# A minibinder against the helices of FliJ

A lone methionine sat toward one end of this site, offering a flexible, oily side chain among leucines, glutamines and charged residues. It belonged to our target, the bacterial flagellar protein FliJ, and facing it was an 88-residue minibinder. All structures here were predicted, and every verdict on binding was computed from them rather than measured.

The target sequence: MARFRFPLQAVLDLREREEQEQQRAVAEVESERRELERRLAEFQRAISGCKAHLRQTLGPGHGAVNTGAARLQMNASIHMQAQAQAVVLQLAGVHRRLERARAGLREASRRRKAIELLRDRREAAWRDALQRREASELDEMAVMRAGRDADGSLKT

The starting binder: MDDNEIAKFIFLKTENTFDNYIKKRQKKVRNGDSDDDDDKKASKAFKMYIVVYFKLLAFLDSDDDEDKQISILKDLKKALRKFKKIIR

Here is the predicted structure of the unmutated complex.
Amino acid sequence: MARFRFPLQAVLDLREREEQEQQRAVAEVESERRELERRLAEFQRAISGCKAHLRQTLGPGHGAVNTGAARLQMNASIHMQAQAQAVVLQLAGVHRRLERARAGLREASRRRKAIELLRDRREAAWRDALQRREASELDEMAVMRAGRDADGSLKT
Amino acid sequence: MDDNEIAKFIFLKTENTFDNYIKKRQKKVRNGDSDDDDDKKASKAFKMYIVVYFKLLAFLDSDDDEDKQISILKDLKKALRKFKKIIR
Repeated sequence: MARFRFPLQAVLDLREREEQEQQRAVAEVESERRELERRLAEFQRAISGCKAHLRQTLGPGHGAVNTGAARLQMNASIHMQAQAQAVVLQLAGVHRRLERARAGLREASRRRKAIELLRDRREAAWRDALQRREASELDEMAVMRAGRDADGSLKT
Repeated sequence: MDDNEIAKFIFLKTENTFDNYIKKRQKKVRNGDSDDDDDKKASKAFKMYIVVYFKLLAFLDSDDDEDKQISILKDLKKALRKFKKIIR
């Protein structure tokens, strides 16, 4: 038979699929991390704006402070700070999930590579056996040709 | 320095201290170095930050009661010290 067949090909195919699933899992967690960082940056910019307005409302110490405006600005800042803190806590969780997802990908890759190495070794051994068989067949044809010539030479 | 200027100073100090703490916290989270104790500390720090802000508002609302303003300023200074201890 001139064609290599790997008896564990179905196992290799499964390991490749499992690795692809882990790659997607990592990408999904990375996408979540990026979105949370984007949201955090938006809250930080909004908080900075509120703080700038509050500094203006409090003024340099001349005249009466508009306490209604200060109250509204402080409440808005606190609300956005609470949302930002929730995002920071979510980021801490996402980082732990990302570490686990990356570990899962490394393990899936290791398992796929182990089967690939076995396939490569068996294919190389099969190829070497095929080459030796072809060389032996050529040698046998040369010996049969030489023996046929020698037999013809001995007839007389 | 009048009471409004003292309140403004306390506000600015509170903002700078909290901003520095949050920056350090975010860096720790980004590096994967935060743990449950860090999360609890952050929650306590944020609660104290809110206390300082609402006491500042109470101070501003008490502009015609000097004794009340003095009492609130003392509470503000205590709250700020507690806040700084939490974030050490």

Each variant was built on the best design so far, which we'll call the parent sequence.

## The two ends of the interface

We began with Q26H/L57Q, after which predicted binding improved greatly. On binder helix 1, Q26 had rested against target L40. Histidine kept that contact and added packing and a hydrogen bond with target E37, a natural partner for its ring NH. On helix 2, L57 had leaned on target R71 and M74, whereas glutamine only grazed R71 and N75. The new bond may have helped, but neither edit was tested alone. Both were carried forward.

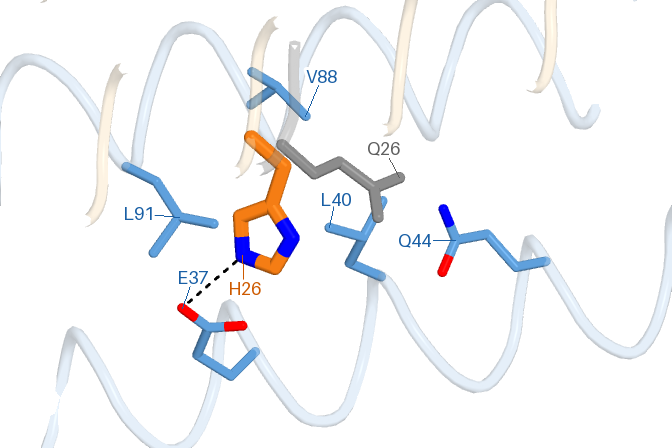
Q26H beside target E37 and L40, with the old side chain gray, the new one orange and target residues blue. Dashes in these pictures mark polar contacts in a single prediction; the text counts only contacts that most of the models share.

With V29F/L60R in place, the binder was predicted to fall far short of the parent sequence. Binder V29 had nestled against target L91 and A92, and binder L60 against target M74. The variant could not be placed reliably, so we can only infer that a bulky ring or a new charge disturbed these nonpolar patches.

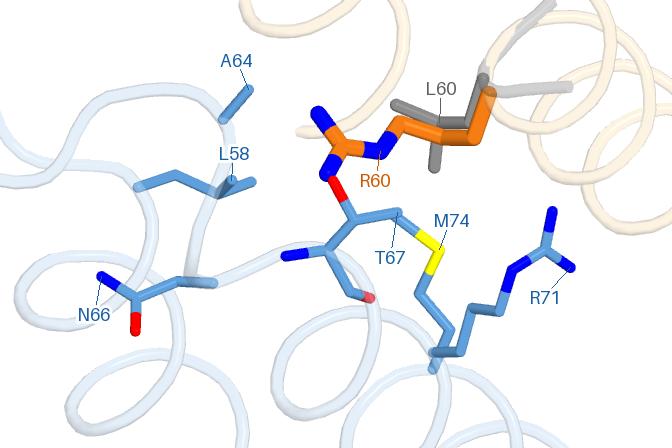
L60R laid onto the parent's pose, near target T67, R71 and M74.

## Helix 1 and the charged residues of the site

D19L/R25Y/S34G sharply reduced predicted binding and left the complex uncertain. Binder D19 had made a salt bridge to target K51 and a hydrogen bond to Q81, neither possible for a leucine side chain. Binder R25 had lain against target V88, while S34, in a binder loop, had brushed target A92. Losing the acid was one plausible cause.

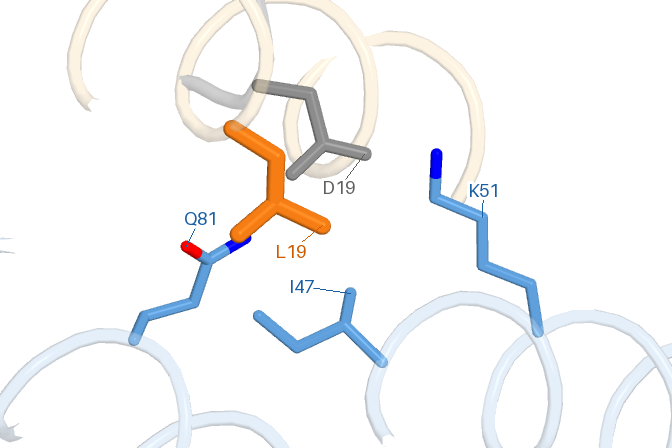
D19L laid onto the parent's pose, near target I47, K51 and Q81.

Modelled binding deteriorated after R30I/Q57E/D61Y. Where binder R30 had skimmed target E37 and H95, isoleucine pressed against E37 and hydrogen-bonded to H95 through its backbone. The salt bridge to target R71 passed from binder D61 to E57, and the new tyrosine met target T67. The whole binder also shifted, and its F11 left target M74 and S77, perhaps outweighing those local gains.

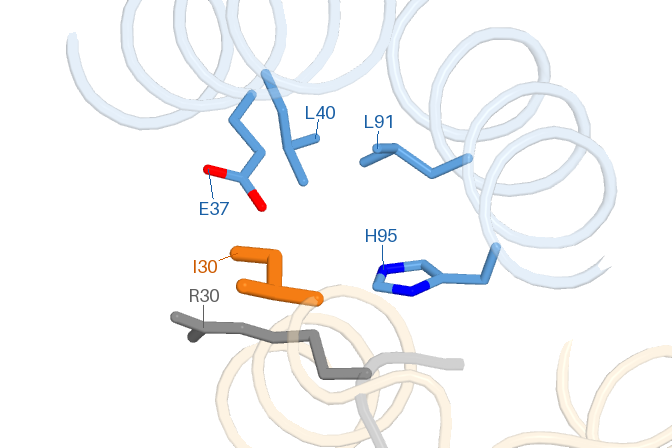
R30I with target E37, L40, L91 and H95.

## The aromatic residues facing target M74 and Q81

Carrying F11Y/Y49L/A58E, the binder outperformed the parent sequence in the prediction. Binder F11 had touched target L54, M74 and S77, and tyrosine kept only M74. Leucine at binder position 49 held on to target I78 but gave up Q81, which binder F46 now reached. Position 58 had no lasting contact before or after. Elsewhere, binder F18 gained target Q85 and binder K23 gained target Q44, so the benefit may have come from the interface resettling. All three edits joined the parent sequence.

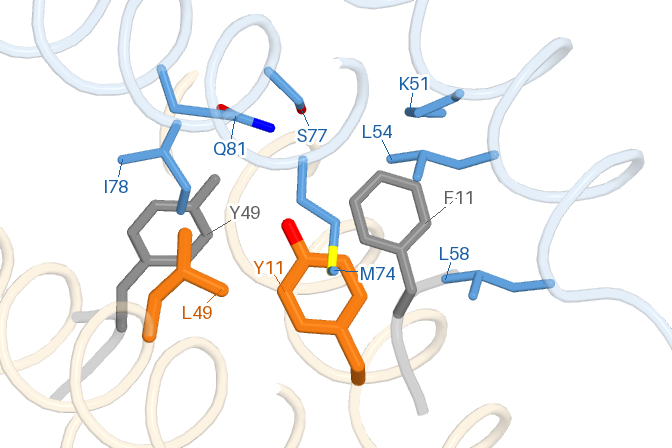
F11Y/Y49L among target L54, M74, S77, I78 and Q81.

In this new parent sequence, Y11V/D61Q reduced computed binding. Valine lost the tyrosine's contact with target M74, presumably for lack of reach. Neutral glutamine merely brushed target R71, where aspartate had formed a salt bridge. Either loss could have mattered.

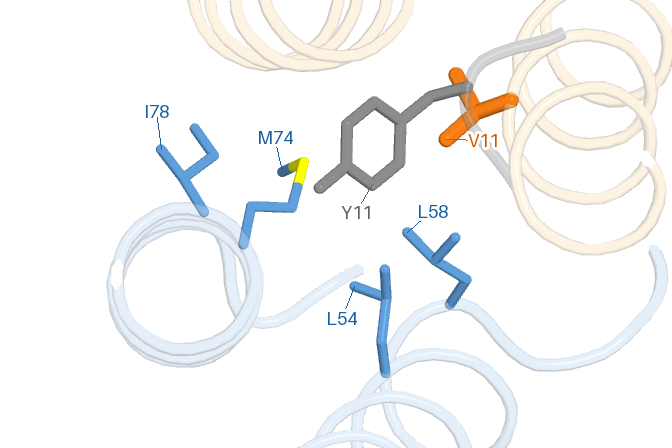
Y11V with target L54, L58, M74 and I78.

Predicted binding also declined after F18Y/D61E. Binder F18 had lain across target Q81 and Q85, and tyrosine traded that packing for a hydrogen bond to Q85. Binder E61 preserved the bridge to target R71, but binder L12 lost target L54 and L58. A hydrogen bond competing with water may have been poor payment for the lost packing.

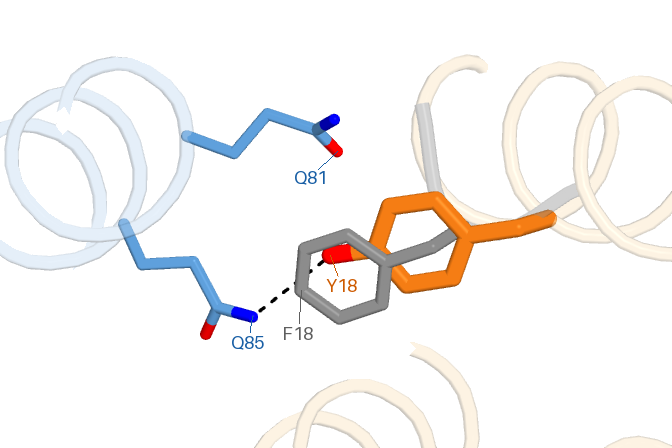
F18Y with target Q81 and Q85.

## Around target K51, L54 and I78

With L12F/E15N/D19M, the binder was expected to do far worse than the parent sequence, and no trustworthy arrangement emerged. Previously, binder L12 had sat against target L54 and L58, binder E15 had hydrogen-bonded to target S77, and binder D19 had paired with target K51. Three successive turns of helix 1 changed at once, so this variant alone could not assign blame.

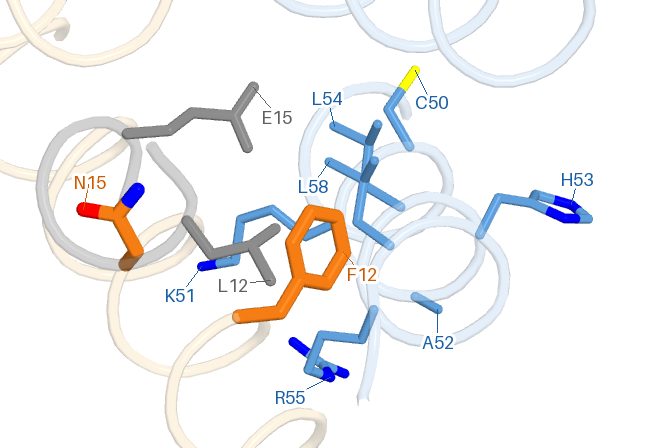
L12F/E15N laid onto the parent's pose, near target K51, L54, R55 and L58.

L12N/I22K/D39G cut predicted binding severely, again without a dependable placement. The old side chains had contacted target L54 and L58, Q85, and L89, respectively. Two oily residues became polar or charged, and glycine tends to loosen a helix, so each edit was a suspect.

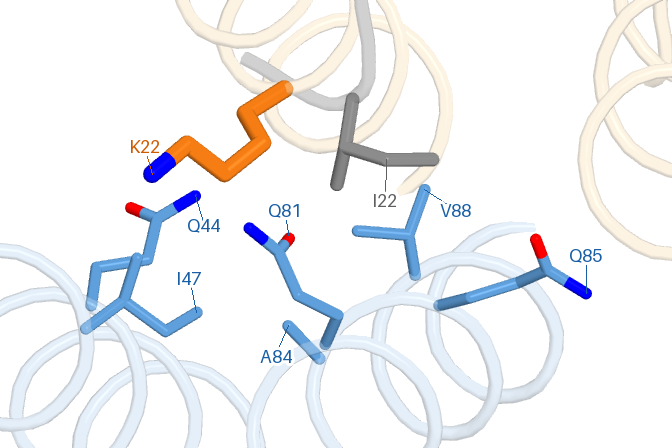
I22K laid onto the parent's pose, near target Q44, Q85 and V88.

After N16D/I50K/S62N, modelled binding weakened. Binder position 16 exchanged a hydrogen bond to target K51 for salt bridges to K51 and R55, which looked attractive. But lysine replaced isoleucine against target I78, bringing a charge near a nonpolar surface, and binder L12 lost target L58. Those costs may have exceeded the gain. Binder position 62 made no steady contact in either form.

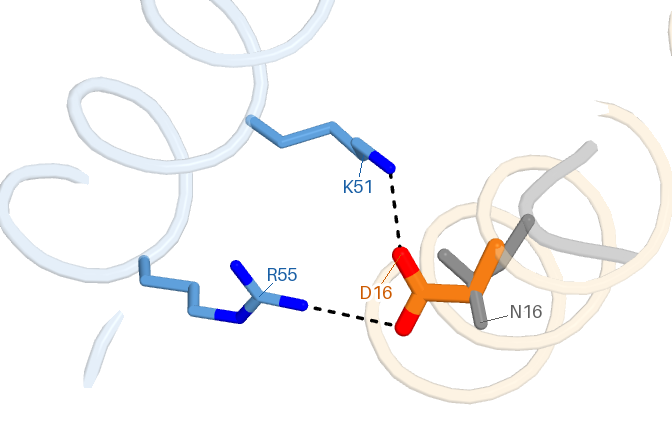
N16D with target K51 and R55.

The variant bearing E15N/D19M/Y53V trailed the parent sequence by a wide predicted margin, and its position on the target was unresolved. It lacked the acids that had engaged target S77 and K51. It also lacked the tyrosine that had covered target M74 and I78 and hydrogen-bonded to N75, a job valine seemed too small and too nonpolar to do.

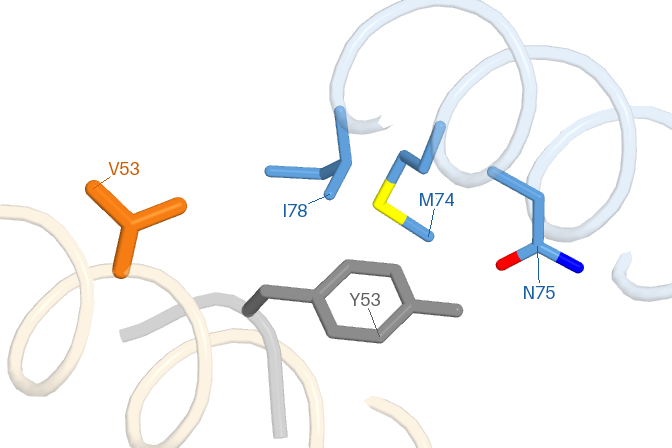
Y53V laid onto the parent's pose, near target M74, N75 and I78.

L12F/E15N lowered computed binding. Phenylalanine kept target L54 but swapped L58 for K51 and R55. Asparagine kept the hydrogen bond to target S77 and added others to K51 and Q81, so these contacts did not readily explain the decline. Recall, though, that the same pair with D19M had fared far worse. That comparison isolated D19M as damaging in this background, probably because it removed the bridge to target K51.

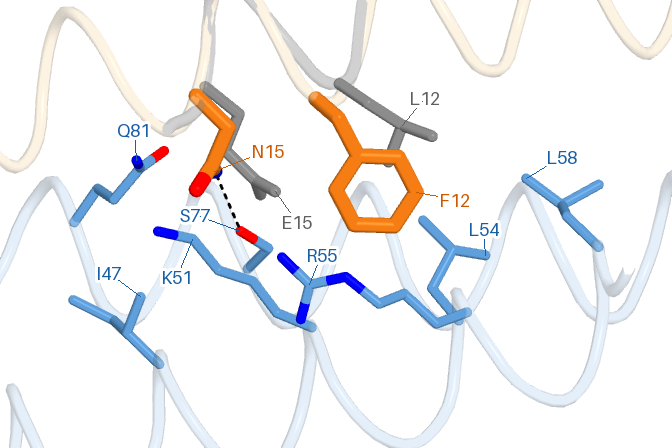
L12F/E15N with target K51, L54, R55, S77 and Q81.

## Along the target helix from Q81 to H95

Predicted binding fell steeply after V29F/L49M/D61E, with no reliable complex to inspect. Binder V29 had fitted against target L91, A92 and H95, binder L49 against target I78, and binder D61 had paired with target R71. Both variants containing V29F had now lost their placement, which suggested too little room for a ring, though the edit never came alone.

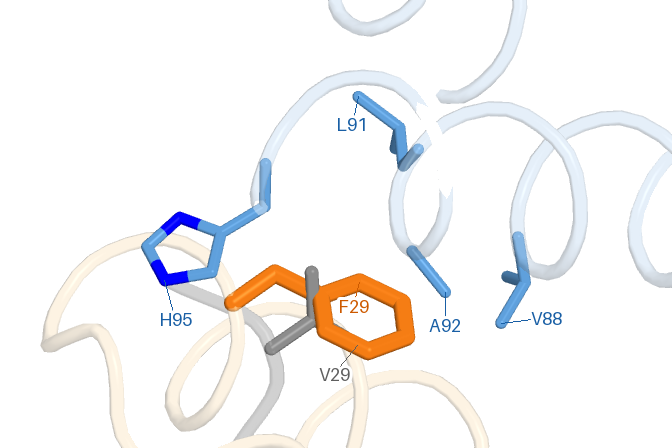
V29F with target V88, L91, A92 and H95.

With F18Q/R30Q/D39F in place, the binder roughly matched the parent sequence in predicted binding. Binder Q18 kept the packing with target Q81 but not Q85, position 30 still only skimmed target E37 and H95, and F39 met target L89 as aspartate had. These positions apparently allowed some latitude, but the edits were not kept.

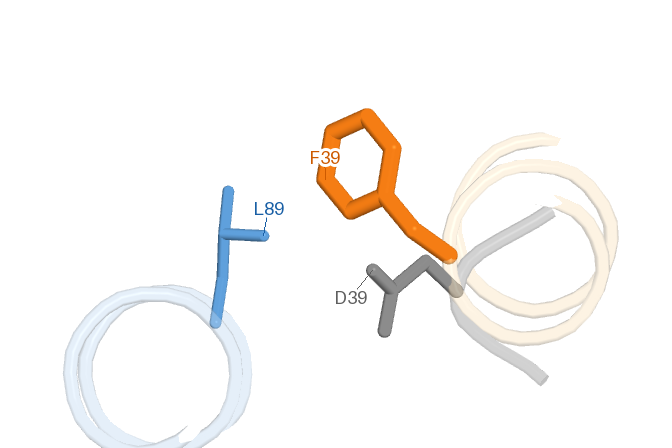
D39F with target L89.

N16Q/F18T reduced modelled binding. The longer amide at binder position 16 lost its hydrogen bond to target K51, and threonine reached target Q81 but not Q85. Glutamine at 18 had also given up Q85 without a net penalty, so that loss alone seemed an insufficient explanation. Here binder F46 also came away from target Q81, and binder I50 from target I78.

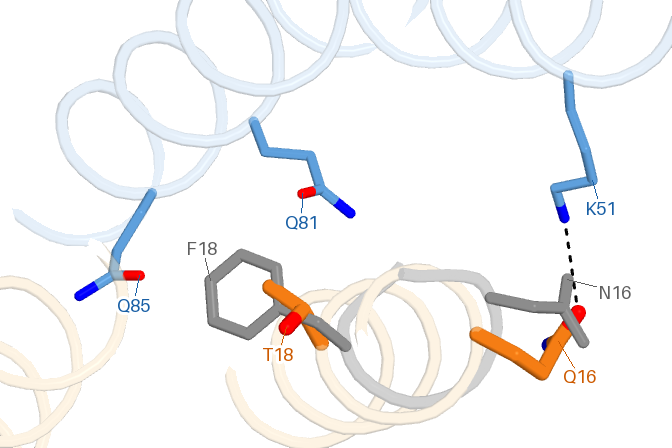
N16Q/F18T with target K51, Q81 and Q85.

Computed binding deteriorated greatly after E5D/S43E/F46R. Binder positions 5 and 43 remained marginal, near target P60 and Q85. Binder F46 had covered target Q81, A82 and Q85, and arginine retained A82 and Q85. A charge in place of that ring may have been costly, but the modest contact changes did not account for so large a drop.

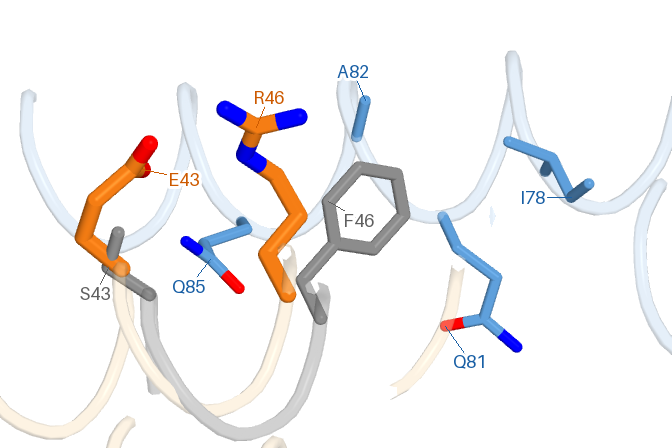
S43E/F46R with target I78, Q81, A82 and Q85.

## The whole interface

The best design combined Q26H/L57Q with F11Y/Y49L/A58E and was predicted to bind far better than the start.

Its sequence: MDDNEIAKFIYLKTENTFDNYIKKRHKKVRNGDSDDDDDKKASKAFKMLIVVYFKLQEFLDSDDDEDKQISILKDLKKALRKFKKIIR

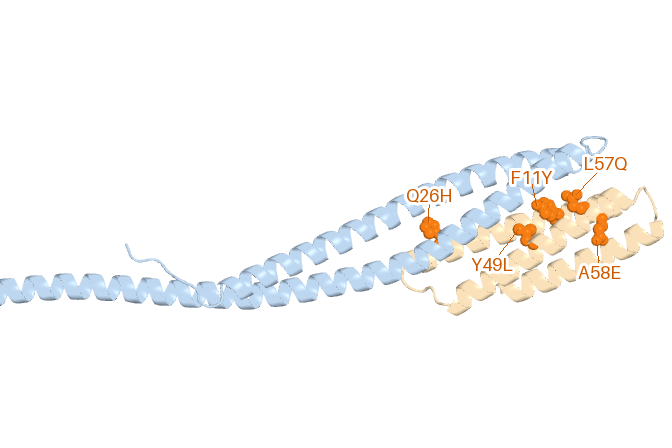
The final complex, with the target pale blue, the binder pale orange and side chains that differ from the start as orange spheres.

So what did FliJ want? The predictions favored nonpolar and aromatic side chains along both binder helices. On helix 1, that meant Y11 against target M74, L12 against L54 and L58, and a compact V29 against L91, A92 and H95. On helix 2, it meant F46 over target Q81, A82 and Q85, L49 and I50 on I78, and Y53 spanning M74 and I78.

They also favored well-placed polar partners: binder D19 and N16 for target K51, binder E15 for target S77, binder H26 for target E37, and binder D61 for target R71. The case for D19 was the most direct, while the others rested on grouped edits. Binder positions 18, 30 and 39 tolerated one combined change.

The predictions argued against removing the acid at binder position 19, adding bulk at 29, shrinking the rings at 11 or 53, and putting charges into packing positions such as 22, 46, 50 and 60. Extra hydrogen bonds and salt bridges were no guarantee of better predicted binding when existing packing was disturbed.